The target was a Rho termination factor-like N-terminal domain-containing protein from Calditrichota, possibly a single domain of it. The binder, a nanobody, was modelled against a site formed by the target's N-terminal strand, nearby helices and adjoining loops.

Target sequence: MAEYTFAELKKKNVSQLRAIAKEVGIDGSSQMNKEHVLEKICQTLHIDMHVHHEVVGVDKAAIKKQIRELKKERDQYLQDKKPEELRRVRRRIKKLKNKLRSATV

Starting nanobody: QVQLVESGGGLVQAGGSLRLSCAASGYTSSILVMGWYRQAPGKERELVAGILLRSGTLYYADSVKGRFTISRDNAKNTVYLQMNSLKPEDTAVYYCAAILSGQGGKLYWGQGTQVTVSS

Backbone model:
């Protein structure tokens, strides 16, 4: 028998999560990204995700806005052939995306 | 409507064991998930262990993995929670719950059984 915890559930890919969602009776999971389907499973089963959701008190919209602005800079550094600046901004985007994933529902 | 009846709660010393039972009746062919939840004083109700009845897939909260075992009796619509190495922080009301097909993920709850672990 397969066994899992929330930590293991969080590590699963979207296809695995969609299979779990279907089995617990969640409709429309094929249209959901990984973060959305994980959230629906946890809501349905009342699994607490709150530790990462509120740890930093960060506004997710603000993080998404920062990522959009940095992607504009990334594209400009690509066009201007500035490899050091490009590497720096890519690192910054990756850090913000990781922060968004840890805080997201 | 489905009915869920818990039993087996009580007072036990830390390090001890208890076995909870939950018998389901009514609409049992529609059950997708059965699970055990607990609610400690001042805290929200949390999933402790669950079983997806179609695949037999098991879930455990991190705090109980390795100490608690969920199982079911195939001949009866009954699930069990074997609780070993109990700690005072396991003190809570334990609820059996089920999800039925076609109900939008709604949880149906038993009445709850008190588990108290003294130090």
């Amino acid at each position: 028998m397969a066994e899992y915890t929330f930590a293991e559930l969080k590590k699963k890919n979207v296809s695995q999560l969609r299979a779990i969602a279907k089995e617990v009776g969640i409709d429309g999971s094929s249209q959901m990204n990984k973060e959305h389907v994980l959230e629906k499973i946890c809501q349905t089963l009342h699994i607490d995700m709150h530790v990462h959701h509120e740890v930093v008190g960060v506004d997710k919209a603000a993080i998404k806005k920062q990522i959009r602005e940095l992607k504009k800079e990334r594209d400009q550094y690509l066009q201007d052939k500035k490899p050091e600046e490009l590497r720096r901004v890519r690192r910054r985007i990756k850090k913000l995306k990781n922060k968004l994933r840890s805080a997201t529902v | 409507q489905v009915q869920l009846v818990e039993s087996g709660g009580g007072l036990v010393q830390a390090g001890g064991s208890l076995r909870l039972s939950c018998a389901a009746s009514g609409y049992t062919s529609s059950i997708l998930v059965m699970g055990w939840y607990r609610q400690a004083p001042g805290k929200e109700r949390e999933l402790v262990a669950g079983i997806l009845l179609r695949s037999g897939t098991l879930y455990y909260a991190d705090s109980v993995k390795g100490r608690f075992t969920i199982s079911r009796d195939n001949a009866k619509n009954t699930v069990y929670l074997q609780m070993n190495s109990l700690k005072p922080e396991d003190t809570a009301v334990y609820y059996c719950a089920a999800i039925l097909s076609g109900q939008g993920g709604k949880l149906y709850w038993g009445q709850g059984t008190q588990v108290t672990v003294s130090s």

All structures and binding effects described here were computed, not measured. Residues are numbered sequentially along each chain, without an antibody scheme. Each variant was made from the parent sequence, meaning the best design up to that point.

## Variant 1: Leu52His

Leu52His sent predicted binding sharply downward. In the binder's CDR2 loop, Leu52 had rested against target Glu23 and Val24. Histidine gave no reliable model of the complex, perhaps because a polar ring suited this partly nonpolar patch poorly.

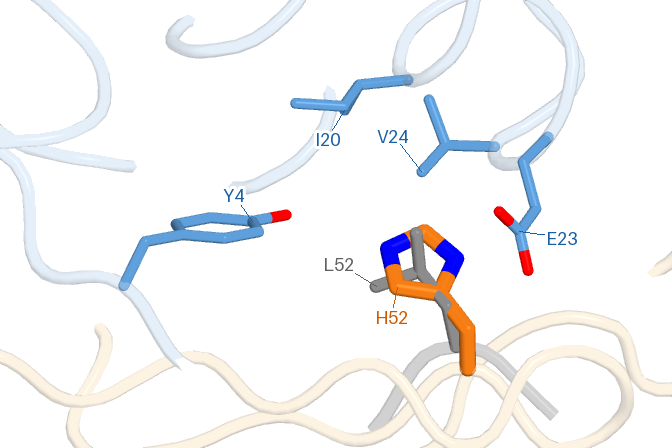
Leu52His overlaid on the parent pose, with the old side chain gray, the new one orange, and target Tyr4, Ile20, Glu23 and Val24 blue. Here and below, any dashes link polar atoms that lie close in one sampled model; some don't hold up in repeat predictions, and the text doesn't count them.

## Variant 2: Leu58Tyr

All told, the Leu58Tyr variant was predicted to bind more weakly. Binder Leu58 had touched target Met1 and Glu3 while its backbone hydrogen-bonded to those of Ala2 and Tyr4. The variant's placement was uncertain, but a bulky ring may have disturbed this strand pairing.

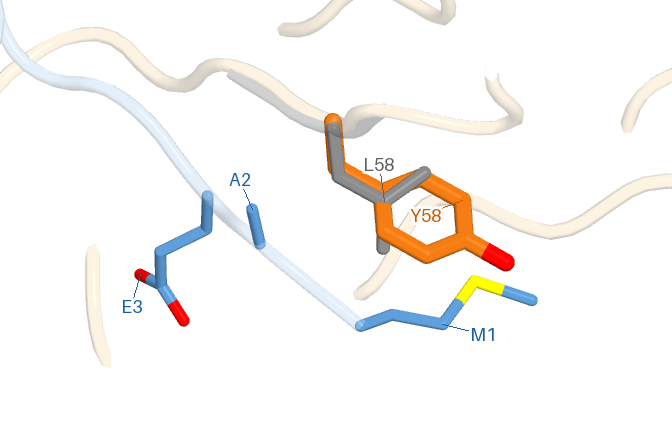
Leu58Tyr beside target Met1, Ala2 and Glu3.

## Variant 3: Arg54Met and Ser55Ile

With Arg54Met and Ser55Ile, computed binding strength shrank greatly. Both binder residues had engaged target Glu23, the arginine through packing and the serine through hydrogen bonds. No dependable complex emerged. Removing a positive charge and a hydroxyl beside a carboxylate was plausibly costly, though their effects were not separated.

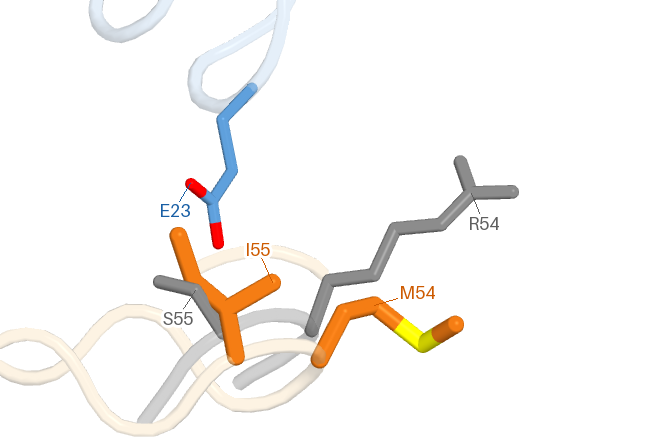
Arg54Met and Ser55Ile overlaid on the parent pose near target Glu23.

## Variant 4: Leu52Lys

Once Leu52Lys was introduced, the binder was expected to hold the target far more loosely, and its position became uncertain. Lysine might have paired with target Glu23, but the result suggested that leucine's nonpolar contact with Glu23 and Val24 mattered more.

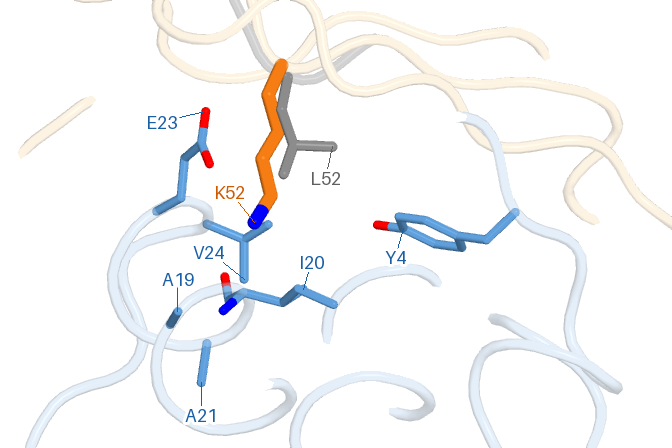
Leu52Lys overlaid on the parent pose near target Tyr4, Ile20, Glu23 and Val24.

## Variant 5: Leu107Gln

The computed verdict on Leu107Gln was a large loss. Leu107, in the binder's CDR3, had lain against target His46. Glutamine yielded no trustworthy pose, possibly because an amide covered the histidine ring less favorably than a hydrocarbon.

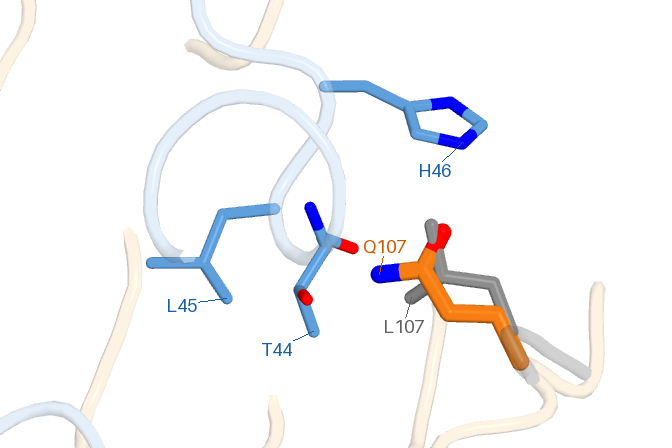
Leu107Gln overlaid on the parent pose near target Thr44, Leu45 and His46.

## Variant 6: Leu58Asp

With Leu58Asp, the binder was predicted to bind much worse and could not be placed reliably. Leucine had contacted target Met1 and Glu3, so aspartate probably gave up packing while bringing two negative charges together.

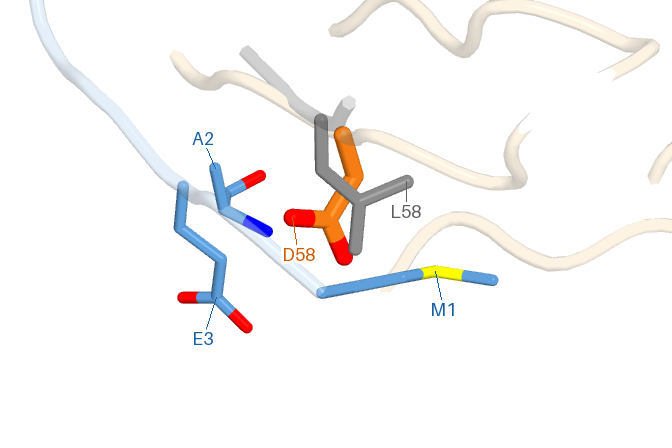
Leu58Asp overlaid on the parent pose near target Met1, Ala2 and Glu3.

## Variant 7: Tyr59Arg

Tyr59Arg moved predicted binding downward. Binder Tyr59 had nestled against target Tyr4, Thr5 and Ile47. Arginine left the binding mode unresolved, and its charge may have been hard to accommodate in these largely nonpolar surroundings.

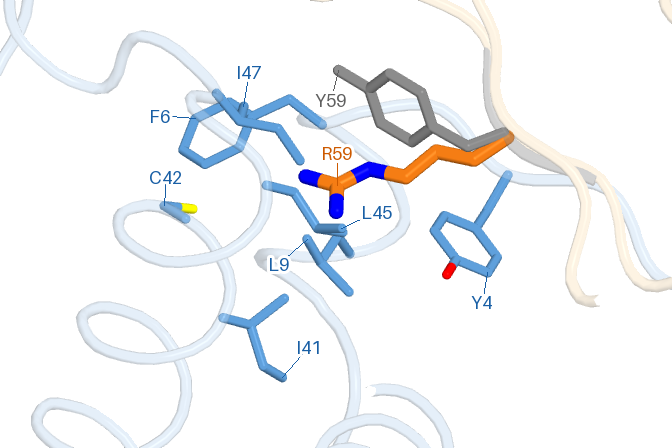
Tyr59Arg overlaid on the parent pose near target Tyr4, Phe6, Leu45 and Ile47.

## Variant 8: Ser55Val

Overall, the Ser55Val variant bound far more weakly in the predictions, with no convincing pose. Binder Ser55 had hydrogen-bonded to target Glu23 through both backbone and side chain. Valine lacked the hydroxyl, which likely explained why this mutation hurt even with binder Arg54 intact.

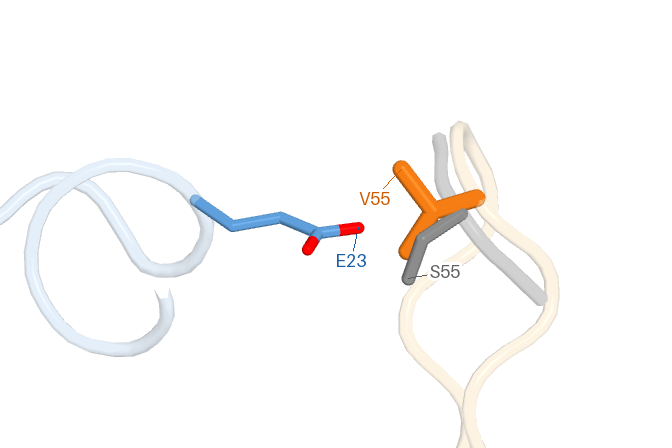
Ser55Val overlaid on the parent pose near target Glu23.

## Variant 9: Val33Phe

For the Val33Phe variant, predicted binding strength grew substantially. In the binder's CDR1, Val33 had touched target Val24, whereas phenylalanine reached target Leu45. Binder Leu32 also took over from Leu52 in contacting Val24. The larger ring appeared to fill hydrophobic space that valine could not reach. This variant became the parent sequence.

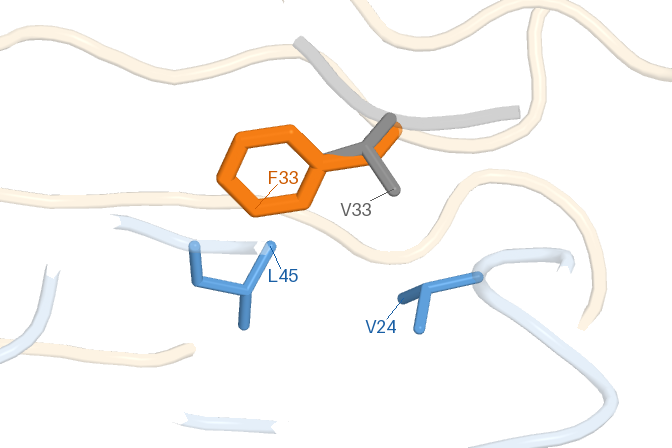
Val33Phe beside target Val24 and Leu45.

## Variant 10: Leu32Ile

Once Leu32Ile was made, modelled binding loosened. Isoleucine kept leucine's contact with target Val24, and binder Tyr37 and Trp109 gained contacts with target His46. These contacts did not explain the decline.

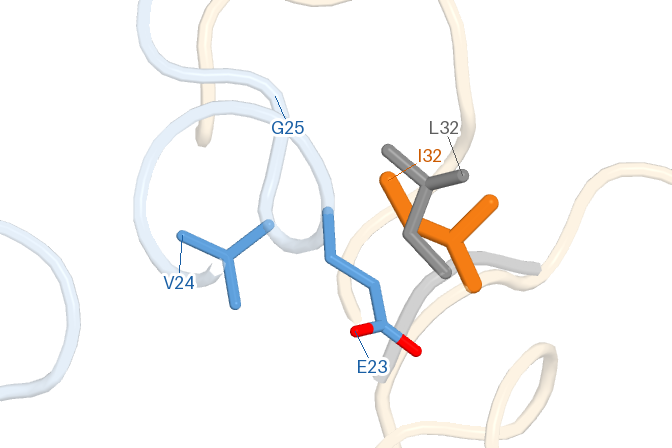
Leu32Ile beside target Glu23, Val24 and Gly25.

## Variant 11: Leu32Val

The predicted verdict on Leu32Val was a loss. Leucine had leaned on target Val24, but the shorter valine only grazed Glu23 and Val24. New contacts elsewhere, including backbone hydrogen bonds from binder Leu47 to target His46 and binder Arg54 to target Glu23, did not compensate. Alongside the isoleucine result, this suggested that both leucine's reach and its shape mattered.

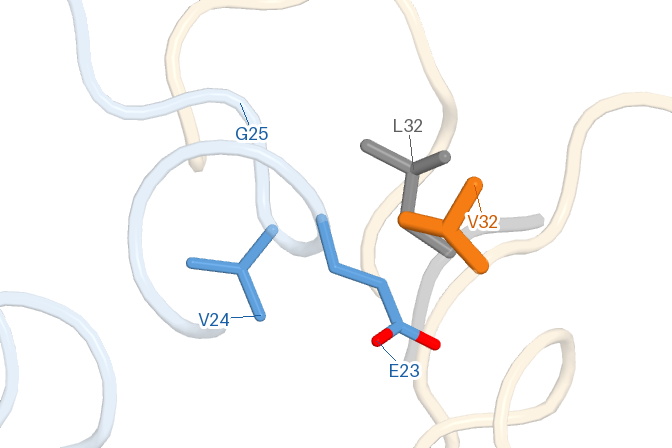
Leu32Val beside target Glu23, Val24 and Gly25.

## Variant 12: Ser55Tyr

With Ser55Tyr, the binder was expected to bind worse. Tyrosine lay against target Glu23 without serine's hydrogen bonds, and binder Arg54 lost its packing there, although binder Tyr37 gained contact with target His46. Packing seemed a poor substitute for hydrogen bonding to the glutamate.

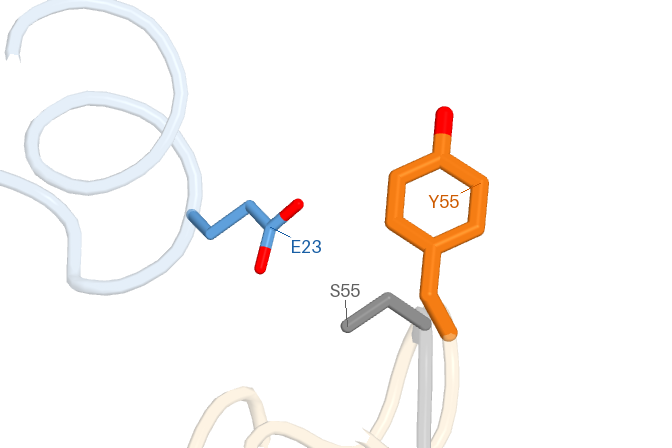
Ser55Tyr near target Glu23, with the parent binder overlaid on the new pose.

## Variant 13: Tyr59Met

Tyr59Met moved predicted binding upward. In the current parent, tyrosine had contacted target Tyr4, Thr5 and Phe6 and hydrogen-bonded to the Phe6 backbone. Methionine instead touched target Tyr4 and Leu45. Binder Leu47 and Ala61 closed against Phe6, and binder Tyr60 gained a backbone hydrogen bond with it. A flexible, uncharged side chain may have let the strands pair further. The mutation was carried forward.

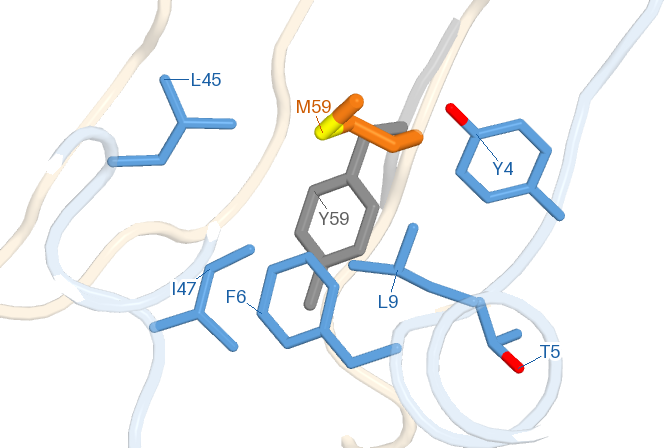
Tyr59Met among target Tyr4, Thr5, Phe6 and Leu45.

## Variant 14: Leu58Thr

On balance, the Leu58Thr variant was predicted to bind about as well as the parent sequence, which was retained. Threonine preserved the backbone bonds to target Ala2 and Tyr4 but lost contact with Glu3, which binder Lys65 picked up. Binder Ile99 also lost contact with target Val24. Leucine's side-chain packing therefore looked dispensable.

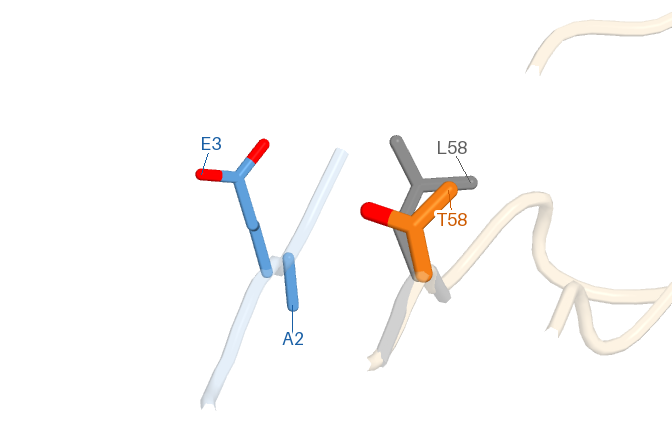
Leu58Thr near target Ala2 and Glu3, with the parent binder overlaid on the new pose.

## Variant 15: Gly56Glu and Leu58Ala

For the variant combining Gly56Glu and Leu58Ala, computed binding strength grew. Glutamate, like glycine, only brushed target Met1 and Ala2. Alanine gave up contact with target Glu3 but kept the backbone pairing. Elsewhere, binder Leu52 reached target Ile20, and the backbone of binder Arg54 hydrogen-bonded to target Glu23. CDR2 may have settled more favorably, but neither mutation could be credited alone. Both entered the parent sequence.

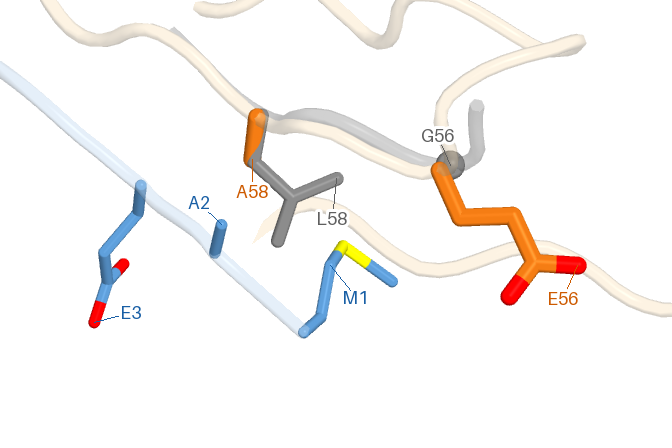
Gly56Glu and Leu58Ala beside target Met1, Ala2 and Glu3.

## Variant 16: Leu32Ile and Thr57Leu

Once Leu32Ile and Thr57Leu were introduced, predicted binding became much looser. Binder residue 32 kept target Val24 but lost Glu23, while residue 57 added target Ile20 to its contacts with Ala2 and Tyr4. Binder Ala58 gained target Met1, but binder Met59 and Ile99 lost target Phe6 and Val24, respectively. Leu32Ile had already hurt in an earlier parent, so the share due to Thr57Leu remained unclear.

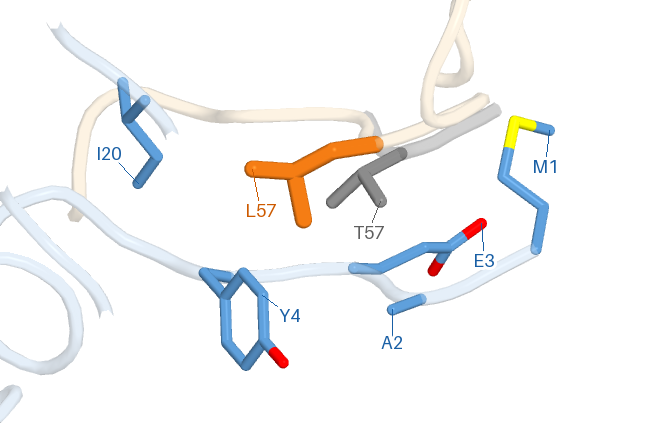
Thr57Leu beside target Ala2, Tyr4 and Ile20.

## Variant 17: Ala58Asn and Ile99Val

Ala58Asn with Ile99Val was judged a loss in predicted binding. Asparagine kept the backbone pairing and added contact with target Met1. In CDR3, Ile99 had pressed against target Val24, whereas valine scarcely reached Val24 or Leu45. Lost hydrophobic contact was a plausible cause, although the asparagine could also have contributed.

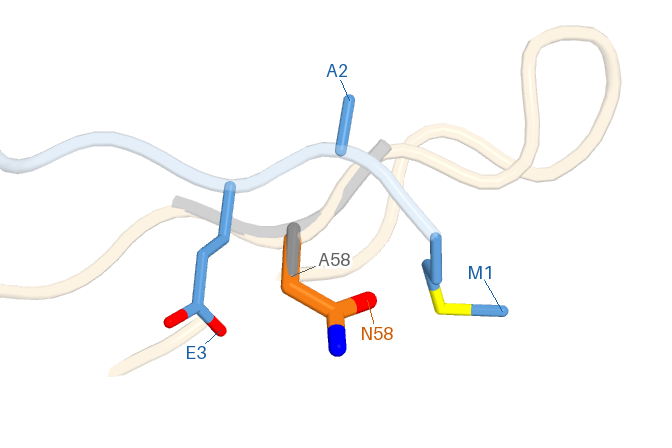
Ala58Asn beside target Met1, Ala2 and Glu3.

## Variant 18: Phe33Asp

With Phe33Asp, the binder was predicted to bind far worse, and no reliable complex was found. Phenylalanine had covered target Leu45, so aspartate probably both emptied that space and placed a charge against a hydrophobic surface.

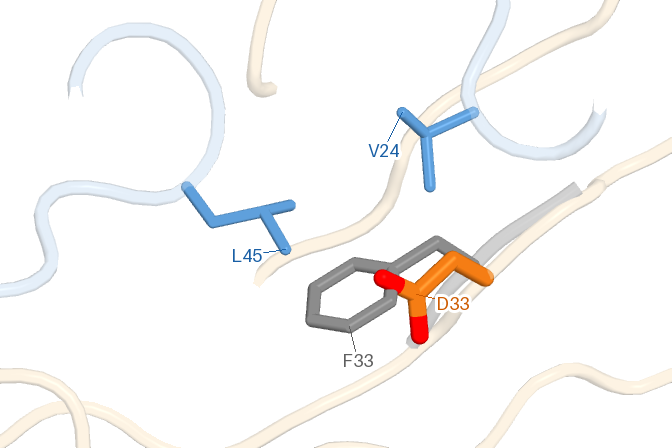
Phe33Asp overlaid on the parent pose near target Val24 and Leu45.

## The resulting design

The best design was variant 15, which carried Val33Phe, Gly56Glu, Leu58Ala and Tyr59Met. Its interface was modelled with confidence, and it was predicted to bind far better than the starting nanobody.

Final sequence: QVQLVESGGGLVQAGGSLRLSCAASGYTSSILFMGWYRQAPGKERELVAGILLRSETAMYADSVKGRFTISRDNAKNTVYLQMNSLKPEDTAVYYCAAILSGQGGKLYWGQGTQVTVSS

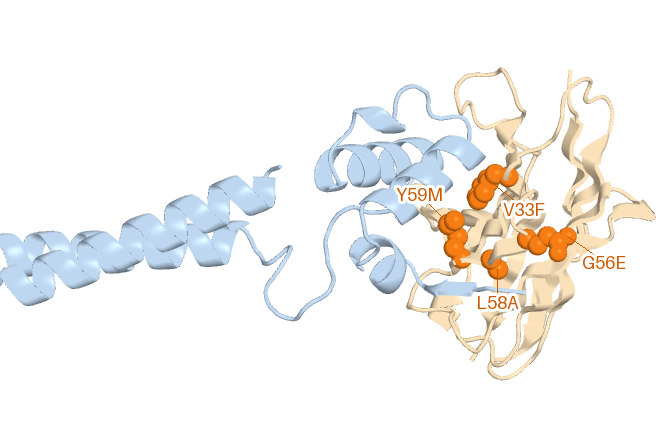
The final complex, with the target pale blue, the binder pale orange and the mutated side chains as orange spheres.

The predictions favored nonpolar cover for the target's helical surface and adjoining loop. The clearest gain came from binder Phe33 against target Leu45. Around it, binder Leu32 and Ile99 met target Val24, Leu52 met target Ile20, and Leu107 met target His46. Polar or charged replacements at binder positions 33, 52 and 107 were strongly disfavored, and leucine outperformed the β-branched isoleucine and valine at 32.

Along the target's N-terminal strand, the favored design paired the backbone of binder residues 58 and 60 with target Ala2, Tyr4 and Phe6. Position 58 accommodated alanine, threonine or leucine, while tyrosine and especially aspartate fared poorly. At 59, methionine was preferred to tyrosine, and arginine was disfavored.

At target Glu23, the predictions favored a small hydrogen-bond donor, binder Ser55, over larger hydrophobic or aromatic residues. The preferred binder thus combined well-fitted hydrophobic side chains, unobstructed strand pairing and a polar partner for that glutamate.